A lysine on a helix of the target, a phospholipase D from Betaproteobacteria, stood out in a site otherwise rich in small polar and hydrophobic side chains. The binder was a nanobody, numbered sequentially along its chain, as was the target. All structures and outcomes here were computed, not measured.

Target sequence: MRKIVPLFLICALAISPAYARKKSAAQELEGAVTSMLQPGSFKVPATGEIEVAFSPNEGAEKLVIKTIDSARSSIRLMAYSFTSAAVVSALLHAKKRGVDVAMVVDSKGNMDEDRSGKATAALSTLATAGVSVRTISIFAIAHDKTIIVDEATVETGSYNFTSSAATRNSENVIVHWNNPQLAAVYLKHFERNWKQGVDFKKRY

Starting nanobody: QVQLQESGGGLVQAGGSLRLSCAVSGIDFSKAFFYWYRQAPGKQRELVAIIINEIFQSYADSAKGRFTISRDNTKNTVYLQMDNLKPEDTAVYYCNADSGRGEYWGQGTQVTVSS

Structure prediction before any mutation:
């Protein structure tokens, strides 16, 4: 199977000598072009620092809040269950600092299945404060639990933004501090969901 | 032991006012978040008001412009001021807290608004 690579590592190569074989520049270019056109995983350099915390009551909530509190320009948040008053408080303080906050959350889980009313109250409070809030229903579940800060920092893991995630569940939180290439990958994923979301209609 | 003790309910004529209190002990009041719920006979319990801090509050549509939630950190007390009361506001009102160690409920206080 012949490969074309868009990388021009050896641009002058055309044909190997009769007694030696080399891959041509065209073969290397074809492989790289094919790789760029295929859906798949993204490789990102491991830069910046990684911080981890766990729950119950082992620092996961503090690390989520620390990540939000660090924001100076932008927050992009993807969530499944979104009921945590502590997370709402941190996002409101970010908005008061002038941070551009946008979020997309699962529609069914927050609008229909939350019998406490805390999800719609949380989203309404944020929308009233000027946070851009959307819901998304085109997937079986929008199950991301991710915060992207200042186009440079990514928080993710198993932690739904709920009090149960902080105090009752076994959860992991990982923060990739200051890795703009990783953040750029996650921002494309955020935009894919955001564009297919619906503006949240306040109920509180 | 965590306790949320509601008081201030009672019978009031339509158009009147009541102030509900929720005295809180056994948790760090300054780090907790507070809610008022109500449950009318035969209905599901509904969220009426939320207070994140002294600046950020939110209300159900049925309560907006008539009810005010507040907190006093020196008295460890949450309030619900209810003005221009209507018969539809008749319910048991419950204080609810999210703390760093869990969720807690008061026992409720009855509010009855006569026409």
């Amino acid at each position: 199977m012949r490969k074309i690579v868009p990388l021009f590592l050896i641009c002058a190569l055309a044909i190997s000598p009769a007694y030696a074989r080399k891959k041509s520049a065209a073969q290397e270019l074809e492989g790289a072009v094919t790789s760029m056109l295929q859906p798949g995983s993204f490789k990102v350099p491991a830069t910046g620092e990684i911080e981890v915390a766990f729950s119950p009551n082992e620092g996961a909530e503090k690390l989520v809040i620390k990540t939000i509190d660090s924001a100076r320009s932008s927050i992009r948040l993807m969530a499944y269950s979104f009921t945590s008053a502590a997370v709402v408080s941190a996002l409101l303080h970010a908005k008061k600092r002038g941070v551009d906050v946008a979020m997309v959350v699962d529609s069914k889980g927050n609008m229909d299945e939350d019998r406490s009313g805390k999800a719609t109250a949380a989203l309404s409070t944020l929308a009233t404060a000027g946070v851009s809030v959307r819901t998304i229903s085109i997937f079986a579940i929008a199950h991301d639990k991710t915060i992207i800060v200042d186009e440079a920092t990514v928080e993710t893991g198993s932690y739904n933004f709920t009090s149960s995630a902080a105090t009752r569940n076994s959860e992991n939180v990982i923060v990739h501090w200051n890795n703009p290439q990783l953040a750029a990958v996650y921002l494309k994923h955020f935009e894919r969901n955001w564009k297919q979301g619906v503006d949240f209609k306040k109920r509180y | 032991q965590v306790q949320l003790q509601e008081s201030g309910g009672g019978l009031v004529q339509a158009g009147g006012s009541l102030r509900l209190s929720c005295a809180v002990s056994g948790i760090d009041f300054s780090k907790a978040f507070f809610y008022w719920y109500r449950q009318a006979p035969g209905k599901q319990r509904e969220l009426v008001a939320i207070i994140i801090n002294e600046i950020f509050q939110s209300y159900a549509d049925s309560a907006k412009g008539r009810f005010t939630i507040s907190r006093d950190n020196t008295k460890n007390t949450v309030y619900l001021q209810m003005d221009n009361l209507k018969p539809e506001d008749t319910a048991v009102y419950y204080c609810n807290a999210d703390s760093g160690r869990g969720e807690y409920w008061g026992q409720g206080t009855q509010v009855t608004v006569s026409s």

That lysine, Lys118, formed salt bridges with the binder's Asp98 and Glu103, hydrogen-bonded to its Asn96 and lay against its Tyr35. The binder's Phe33, Ile52 and Phe56 covered the target helix from Ala85 to Leu92, while framework residues reached target Ser116 and Tyr204.

After p.Phe33Val, the binder was predicted to bind far more loosely than the starting design. The CDR1 ring had rested on target Ala85, Ala86 and Ser89, and without it no reliable complex emerged. Valine was probably too short to cover these small residues.

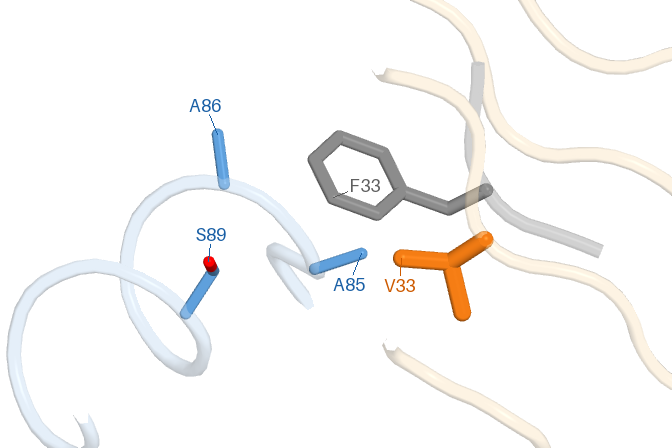
The p.Phe33Val site beside target Ala85, Ala86 and Ser89, with the old side chain gray, the new one orange and target residues blue. Only one of the repeated predictions is pictured each time, with dashes for its possible hydrogen bonds; the text counts only contacts that most of the models share.

The binder with p.Tyr35Ala + p.Ser58Arg was expected to bind much less avidly than the current lead, still the starting design. Its placement was uncertain. One mutation removed the CDR1 ring against target Lys118, and the other put a long cation where a CDR2 serine had hydrogen-bonded to target Thr125. Either could have been responsible.

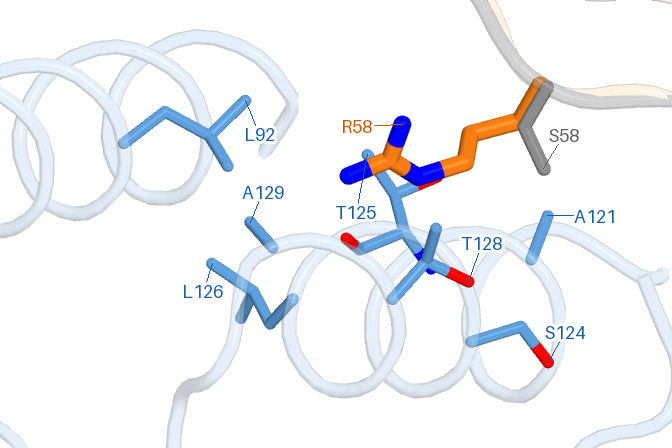
The p.Ser58Arg mutation laid onto the earlier pose, near target Ser124, Thr125 and Thr128.

The p.Ile52Val + p.Asn53Gly form had a much weaker predicted grip. In CDR2, Ile52 had sat against target Ala85, Val88 and Ser89, while Asn53 grazed target Ser89 and His93. The variant found no convincing position, perhaps through altered packing or a floppier loop.

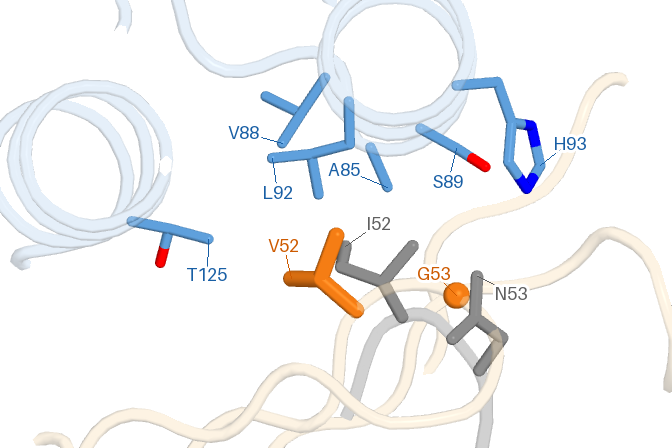
The p.Ile52Val + p.Asn53Gly pair with target Ala85, Val88, Ser89 and His93.

After p.Phe56Tyr + p.Ser58Asp, modelled binding was far looser. Binder Phe56 had leaned on target Leu92, and Ser58 had bonded to target Thr125. With no dependable structure, the effects of the added hydroxyl and the new negative charge could not be separated.

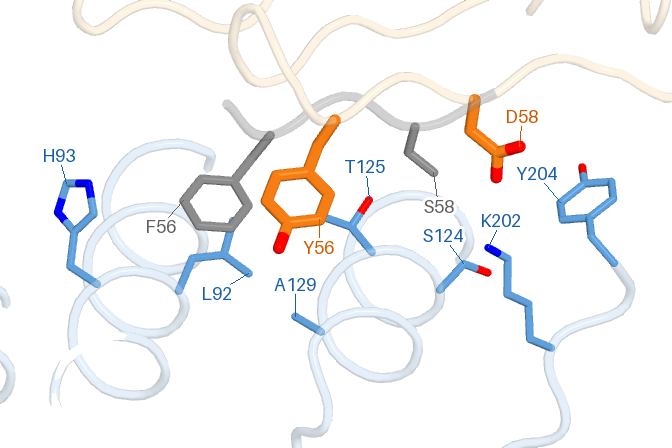
The p.Phe56Tyr + p.Ser58Asp pair with target Leu92, His93, Thr125 and Tyr204.

The variant with p.Ile52Arg was expected to bind far less avidly than the current lead. It could not be placed with confidence. A long, charged side chain probably fitted poorly where isoleucine had met the nonpolar target residues Ala85 and Val88.

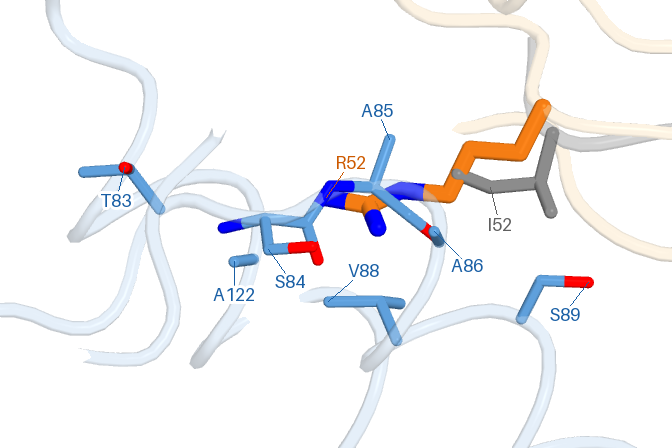
The p.Ile52Arg mutation laid onto the earlier pose, near target Ala85, Val88 and Ser89.

The p.Tyr35Phe form was computed to grip much less tightly. Only a hydroxyl had been removed from the ring beside target Lys118, yet the binding mode became uncertain. That group may have suited the lysine's polar surroundings, although no hydrogen bond from it was seen that would explain the loss.

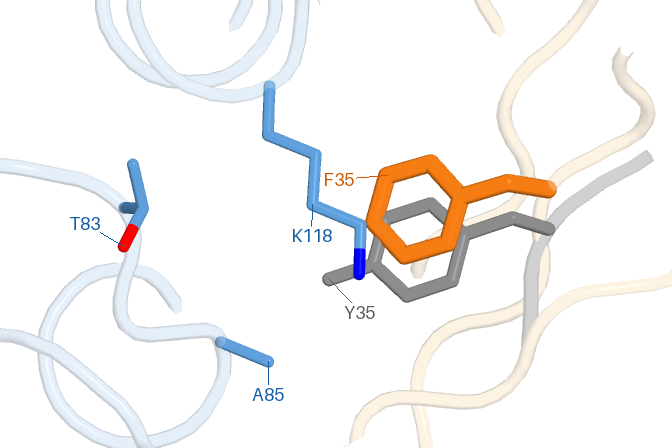
The p.Tyr35Phe site with target Thr83, Ala85 and Lys118.

After p.Tyr35Ile + p.Phe56Glu, the binder was predicted to bind far more loosely. It gave up the rings that met target Lys118 and Leu92, and no trustworthy complex resulted. Glutamate is a poor partner for leucine, but the loss of binder Tyr35 might have sufficed.

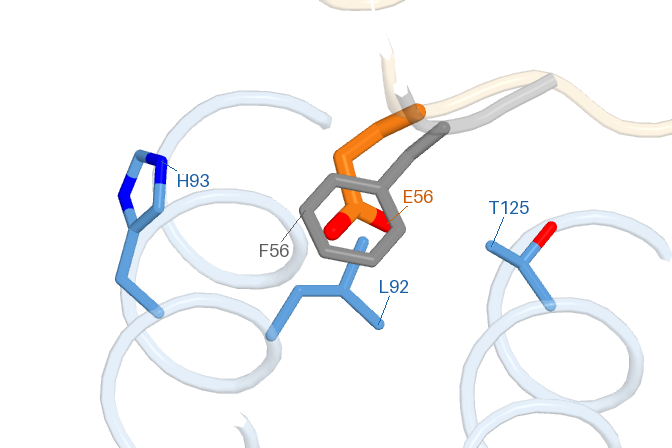
The p.Phe56Glu mutation laid onto the earlier pose, near target Leu92, His93 and Thr125.

The binder with p.Ile55Leu + p.Tyr59Glu was expected to bind about as avidly as the current lead. Before and after, binder position 55 only brushed target Lys96, and position 59 target Tyr204, which may explain the tolerance. The starting design remained the current lead.

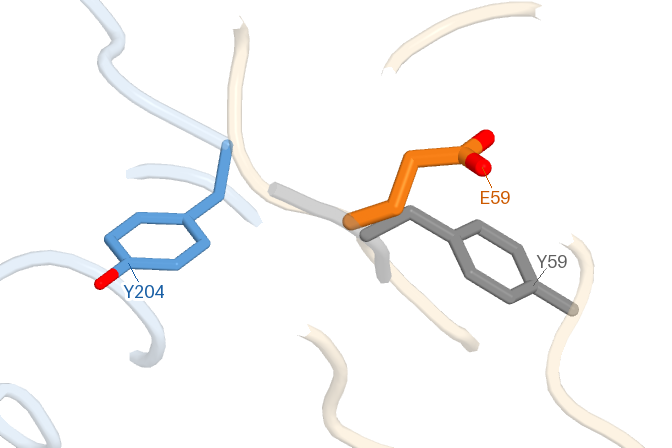
The p.Tyr59Glu site beside target Tyr204.

The p.Phe56Tyr + p.Arg101Ser form gripped more tightly in the prediction and became the current lead. Binder Tyr56 kept the contact with target Leu92 and also reached Ala129. In CDR3, serine skimmed target Thr167 as arginine had. The wider ring contact or the removal of a bulky cation may have helped. Since tyrosine was acceptable here, suspicion for its earlier failure shifted to the accompanying p.Ser58Asp.

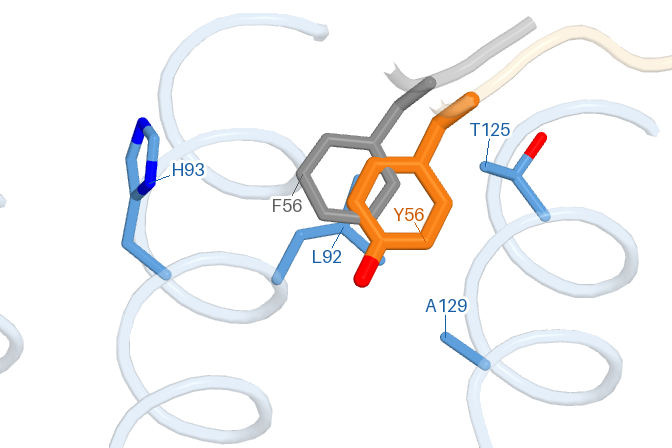
The p.Phe56Tyr site with target Leu92, His93, Thr125 and Ala129.

After p.Gly102Leu, computed binding was much looser. Like glycine, the CDR3 leucine hardly met target Thr167. Elsewhere, binder Ile52 lost target Ala85 and Val88, and binder Phe33 traded Ala86 for Val88. New contacts, including a hydrogen bond from binder Ser101 to target Glu61, apparently did not compensate. Glycine may have allowed a loop shape that seated the rest of the interface.

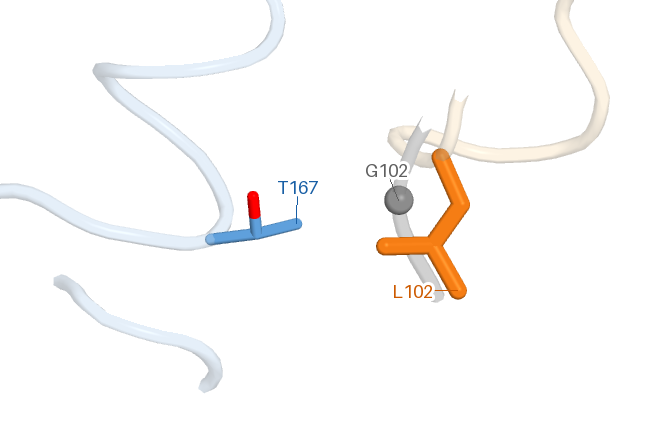
The p.Gly102Leu site beside target Thr167.

The variant with p.Asn53Asp + p.Gly100Ser was expected to bind more avidly than the current lead, and replaced it. Binder Asp53 came just within reach of target His93, where asparagine had held no steady contact. Binder position 100 stayed at the fringe of target Asn57 and Thr167. Such faint contacts did not explain the gain, and neither mutation was tested alone.

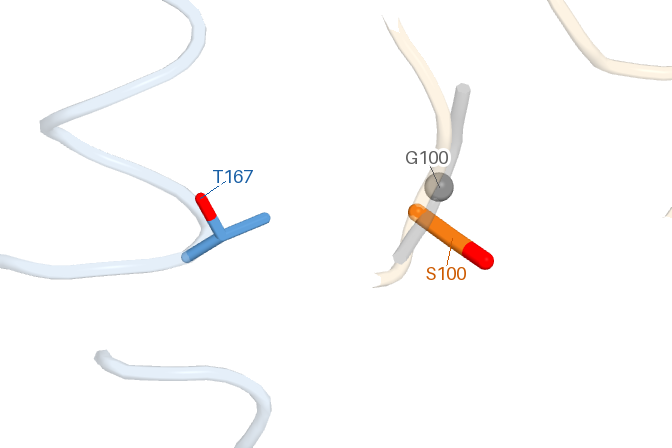
The p.Gly100Ser site beside target Thr167.

The p.Tyr56Gly + p.Gly102Tyr form was modelled as gripping less tightly. Binder position 56 lost most of its contact with target Leu92, although binder Ile55 moved onto Leu92 and His93, Asp53 bonded to target Ser89, and Tyr102 settled on target Thr167. Losing the CDR2 ring, the CDR3 glycine or both seemingly outweighed these gains.

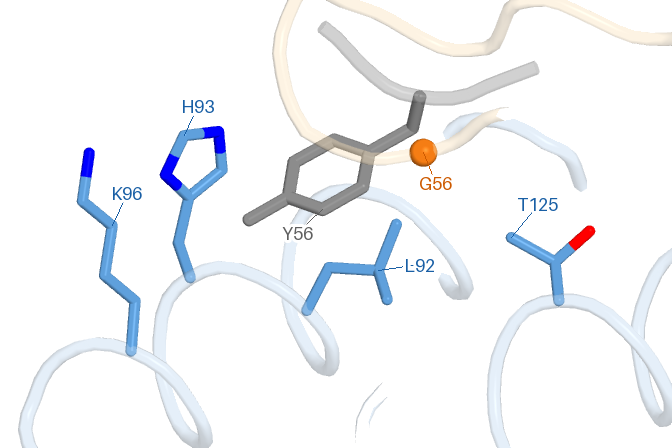
The p.Tyr56Gly site with target Leu92, His93, Lys96 and Thr125.

After p.Ile52Ala, the binder was predicted to bind tighter, and the mutation was carried forward. Alanine gave up isoleucine's packing and merely grazed target Ala85, and some other contacts lapsed, including binder Leu47 with target Tyr204. In exchange, binder Asp53 hydrogen-bonded to target Ser89, and binder Ile55 lay against Ser89 and Leu92. The smaller side chain probably let its CDR2 neighbours settle onto the helix.

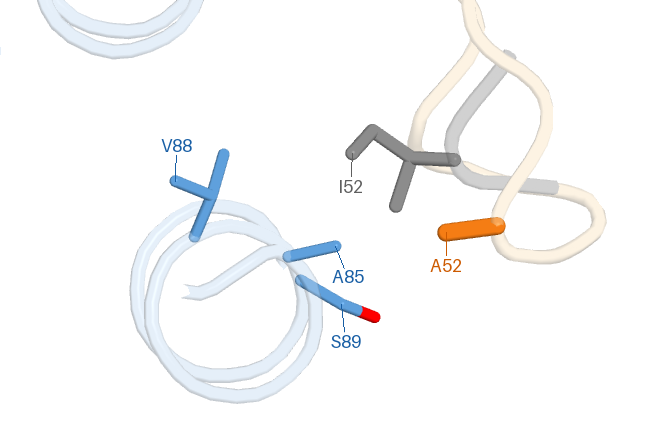
The p.Ile52Ala site with target Ala85, Val88 and Ser89.

The binder with p.Ser58Asp was expected to bind far less avidly than the current lead. Aspartate kept the hydrogen bond to target Thr125, but the backbone of binder Ser100 lost its bond to target Asn57. A carboxylate is costlier to strip of water than a hydroxyl, which could account for both variants carrying this mutation.

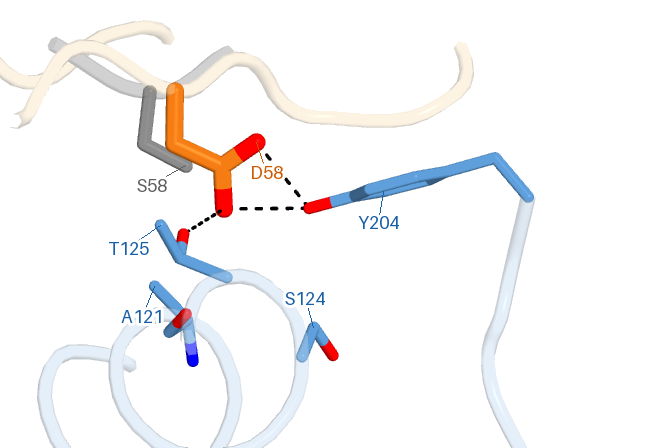
The p.Ser58Asp site with target Ala121, Ser124, Thr125 and Tyr204.

The p.Asp98Thr + p.Gly102Asn form had a far weaker computed grip. Binder Asp98 had paired with target Lys118 and hydrogen-bonded to target Ser163, and the variant had no well-defined placement. Neutral threonine could not preserve the salt bridge, a plausible cause, though replacing binder Gly102 had already proved costly alone.

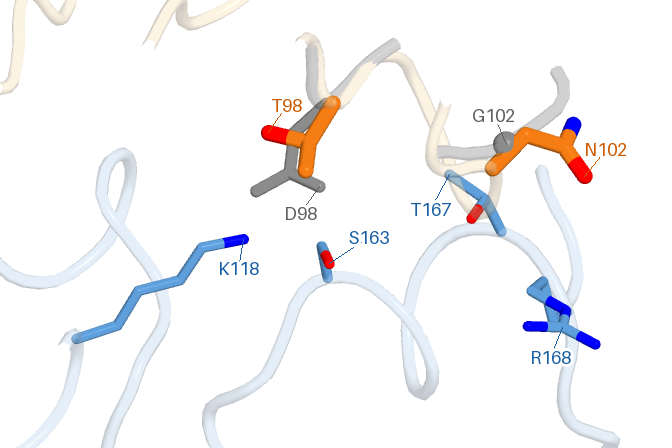
The p.Asp98Thr + p.Gly102Asn pair laid onto the earlier pose, near target Lys118, Ser163 and Thr167.

After p.Ala52Val, predicted binding was far looser. Valine itself made more contact than alanine, reaching target Ser89, Leu92 and Thr125. However, binder Ile55 left Ser89, and CDR3 lost its hydrogen bonds to target Ser163 and Asn57, while gaining one to Lys118. The branched side chain may have acted as a wedge, improving local contact at the expense of the wider fit.

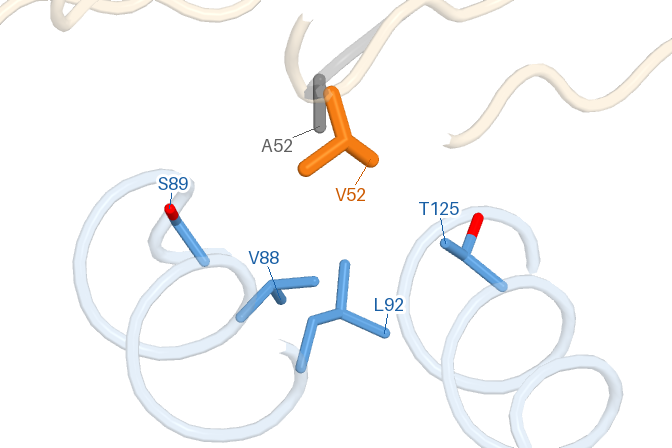
The p.Ala52Val site with target Val88, Ser89, Leu92 and Thr125, the old binder laid onto the new pose.

The variant with p.Phe33Leu + p.Tyr35Phe was expected to bind much less avidly than the current lead. Binder Leu33 met target Ala85 and Val88 instead of Ala85 and Ala86, and Phe35 stayed against target Lys118. The binder shifted, however, and its Asp53 and Ile55 lost their hold on target Ser89 and Leu92. Together with the earlier single mutations, this suggested that the original CDR1 rings helped set its orientation.

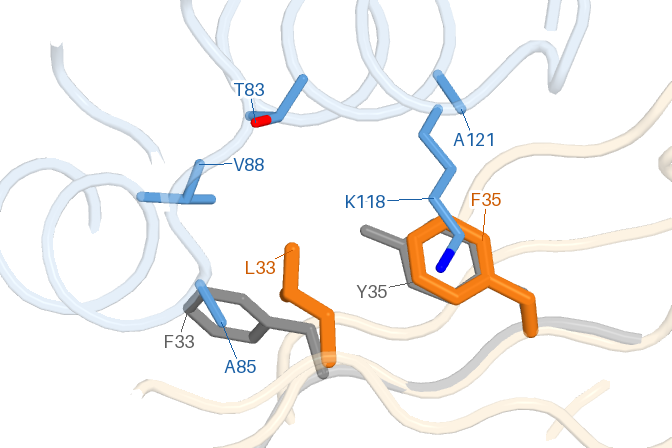
The p.Phe33Leu + p.Tyr35Phe pair with target Ala85, Val88 and Lys118, the old binder laid onto the new pose.

The p.Ala52Thr + p.Asn96Gln form was predicted to grip less tightly. Binder Thr52 reached target Leu92, and Gln96 turned a marginal contact with target Lys118 into a hydrogen bond, but binder Asp98 came away from target Ser163. That loss echoed the valine variant and hinted again at crowding by a branched residue, although glutamine's part was unresolved.

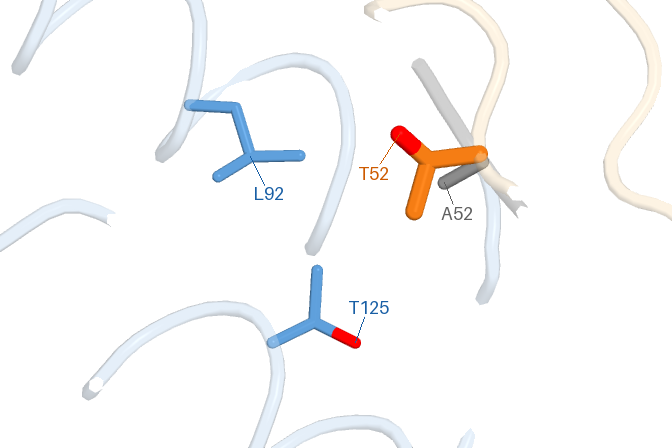
The p.Ala52Thr site with target Leu92 and Thr125, the old binder laid onto the new pose.

The best design overall carried p.Ile52Ala + p.Asn53Asp + p.Phe56Tyr + p.Gly100Ser + p.Arg101Ser. It was predicted to bind far better than the starting nanobody, with a confidently modelled interface.

Final sequence: QVQLQESGGGLVQAGGSLRLSCAVSGIDFSKAFFYWYRQAPGKQRELVAIIADEIYQSYADSAKGRFTISRDNTKNTVYLQMDNLKPEDTAVYYCNADSSSGEYWGQGTQVTVSS

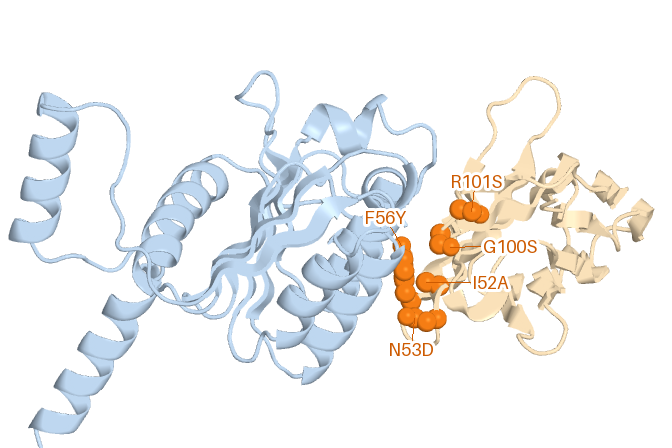
The whole final complex, with the target pale blue, the binder pale orange and side chains that differ from the start as orange spheres.

Around target Lys118, the predictions favored a binder with Tyr35, hydroxyl included, and the acidic Asp98 and Glu103, though the glutamate was never varied. Along the target helix from Ala85 to His93, they favored aromatic and aliphatic cover from binder Phe33, Ile55 and Tyr56, with Asp53 hydrogen-bonding to target Ser89. A small alanine at binder position 52 appeared to make room for this arrangement, and it was the only improvement isolated by a single mutation. Hydrogen bonds from binder Ser58 to target Thr125, from binder Tyr37 to the backbone of target Ser116, and from the backbone of binder Ser100 to target Asn57 rounded out the fit.

On the binder, the predictions argued against trimming Phe33 or Tyr35, putting a branched or charged residue at 52, placing a charge at 58 and replacing Gly102. Evidence for keeping the ring at 56 and the acid at 98 came only from paired mutations. An added local contact was generally disfavored when it came with a loss of the helix packing or the CDR3 hydrogen bonds.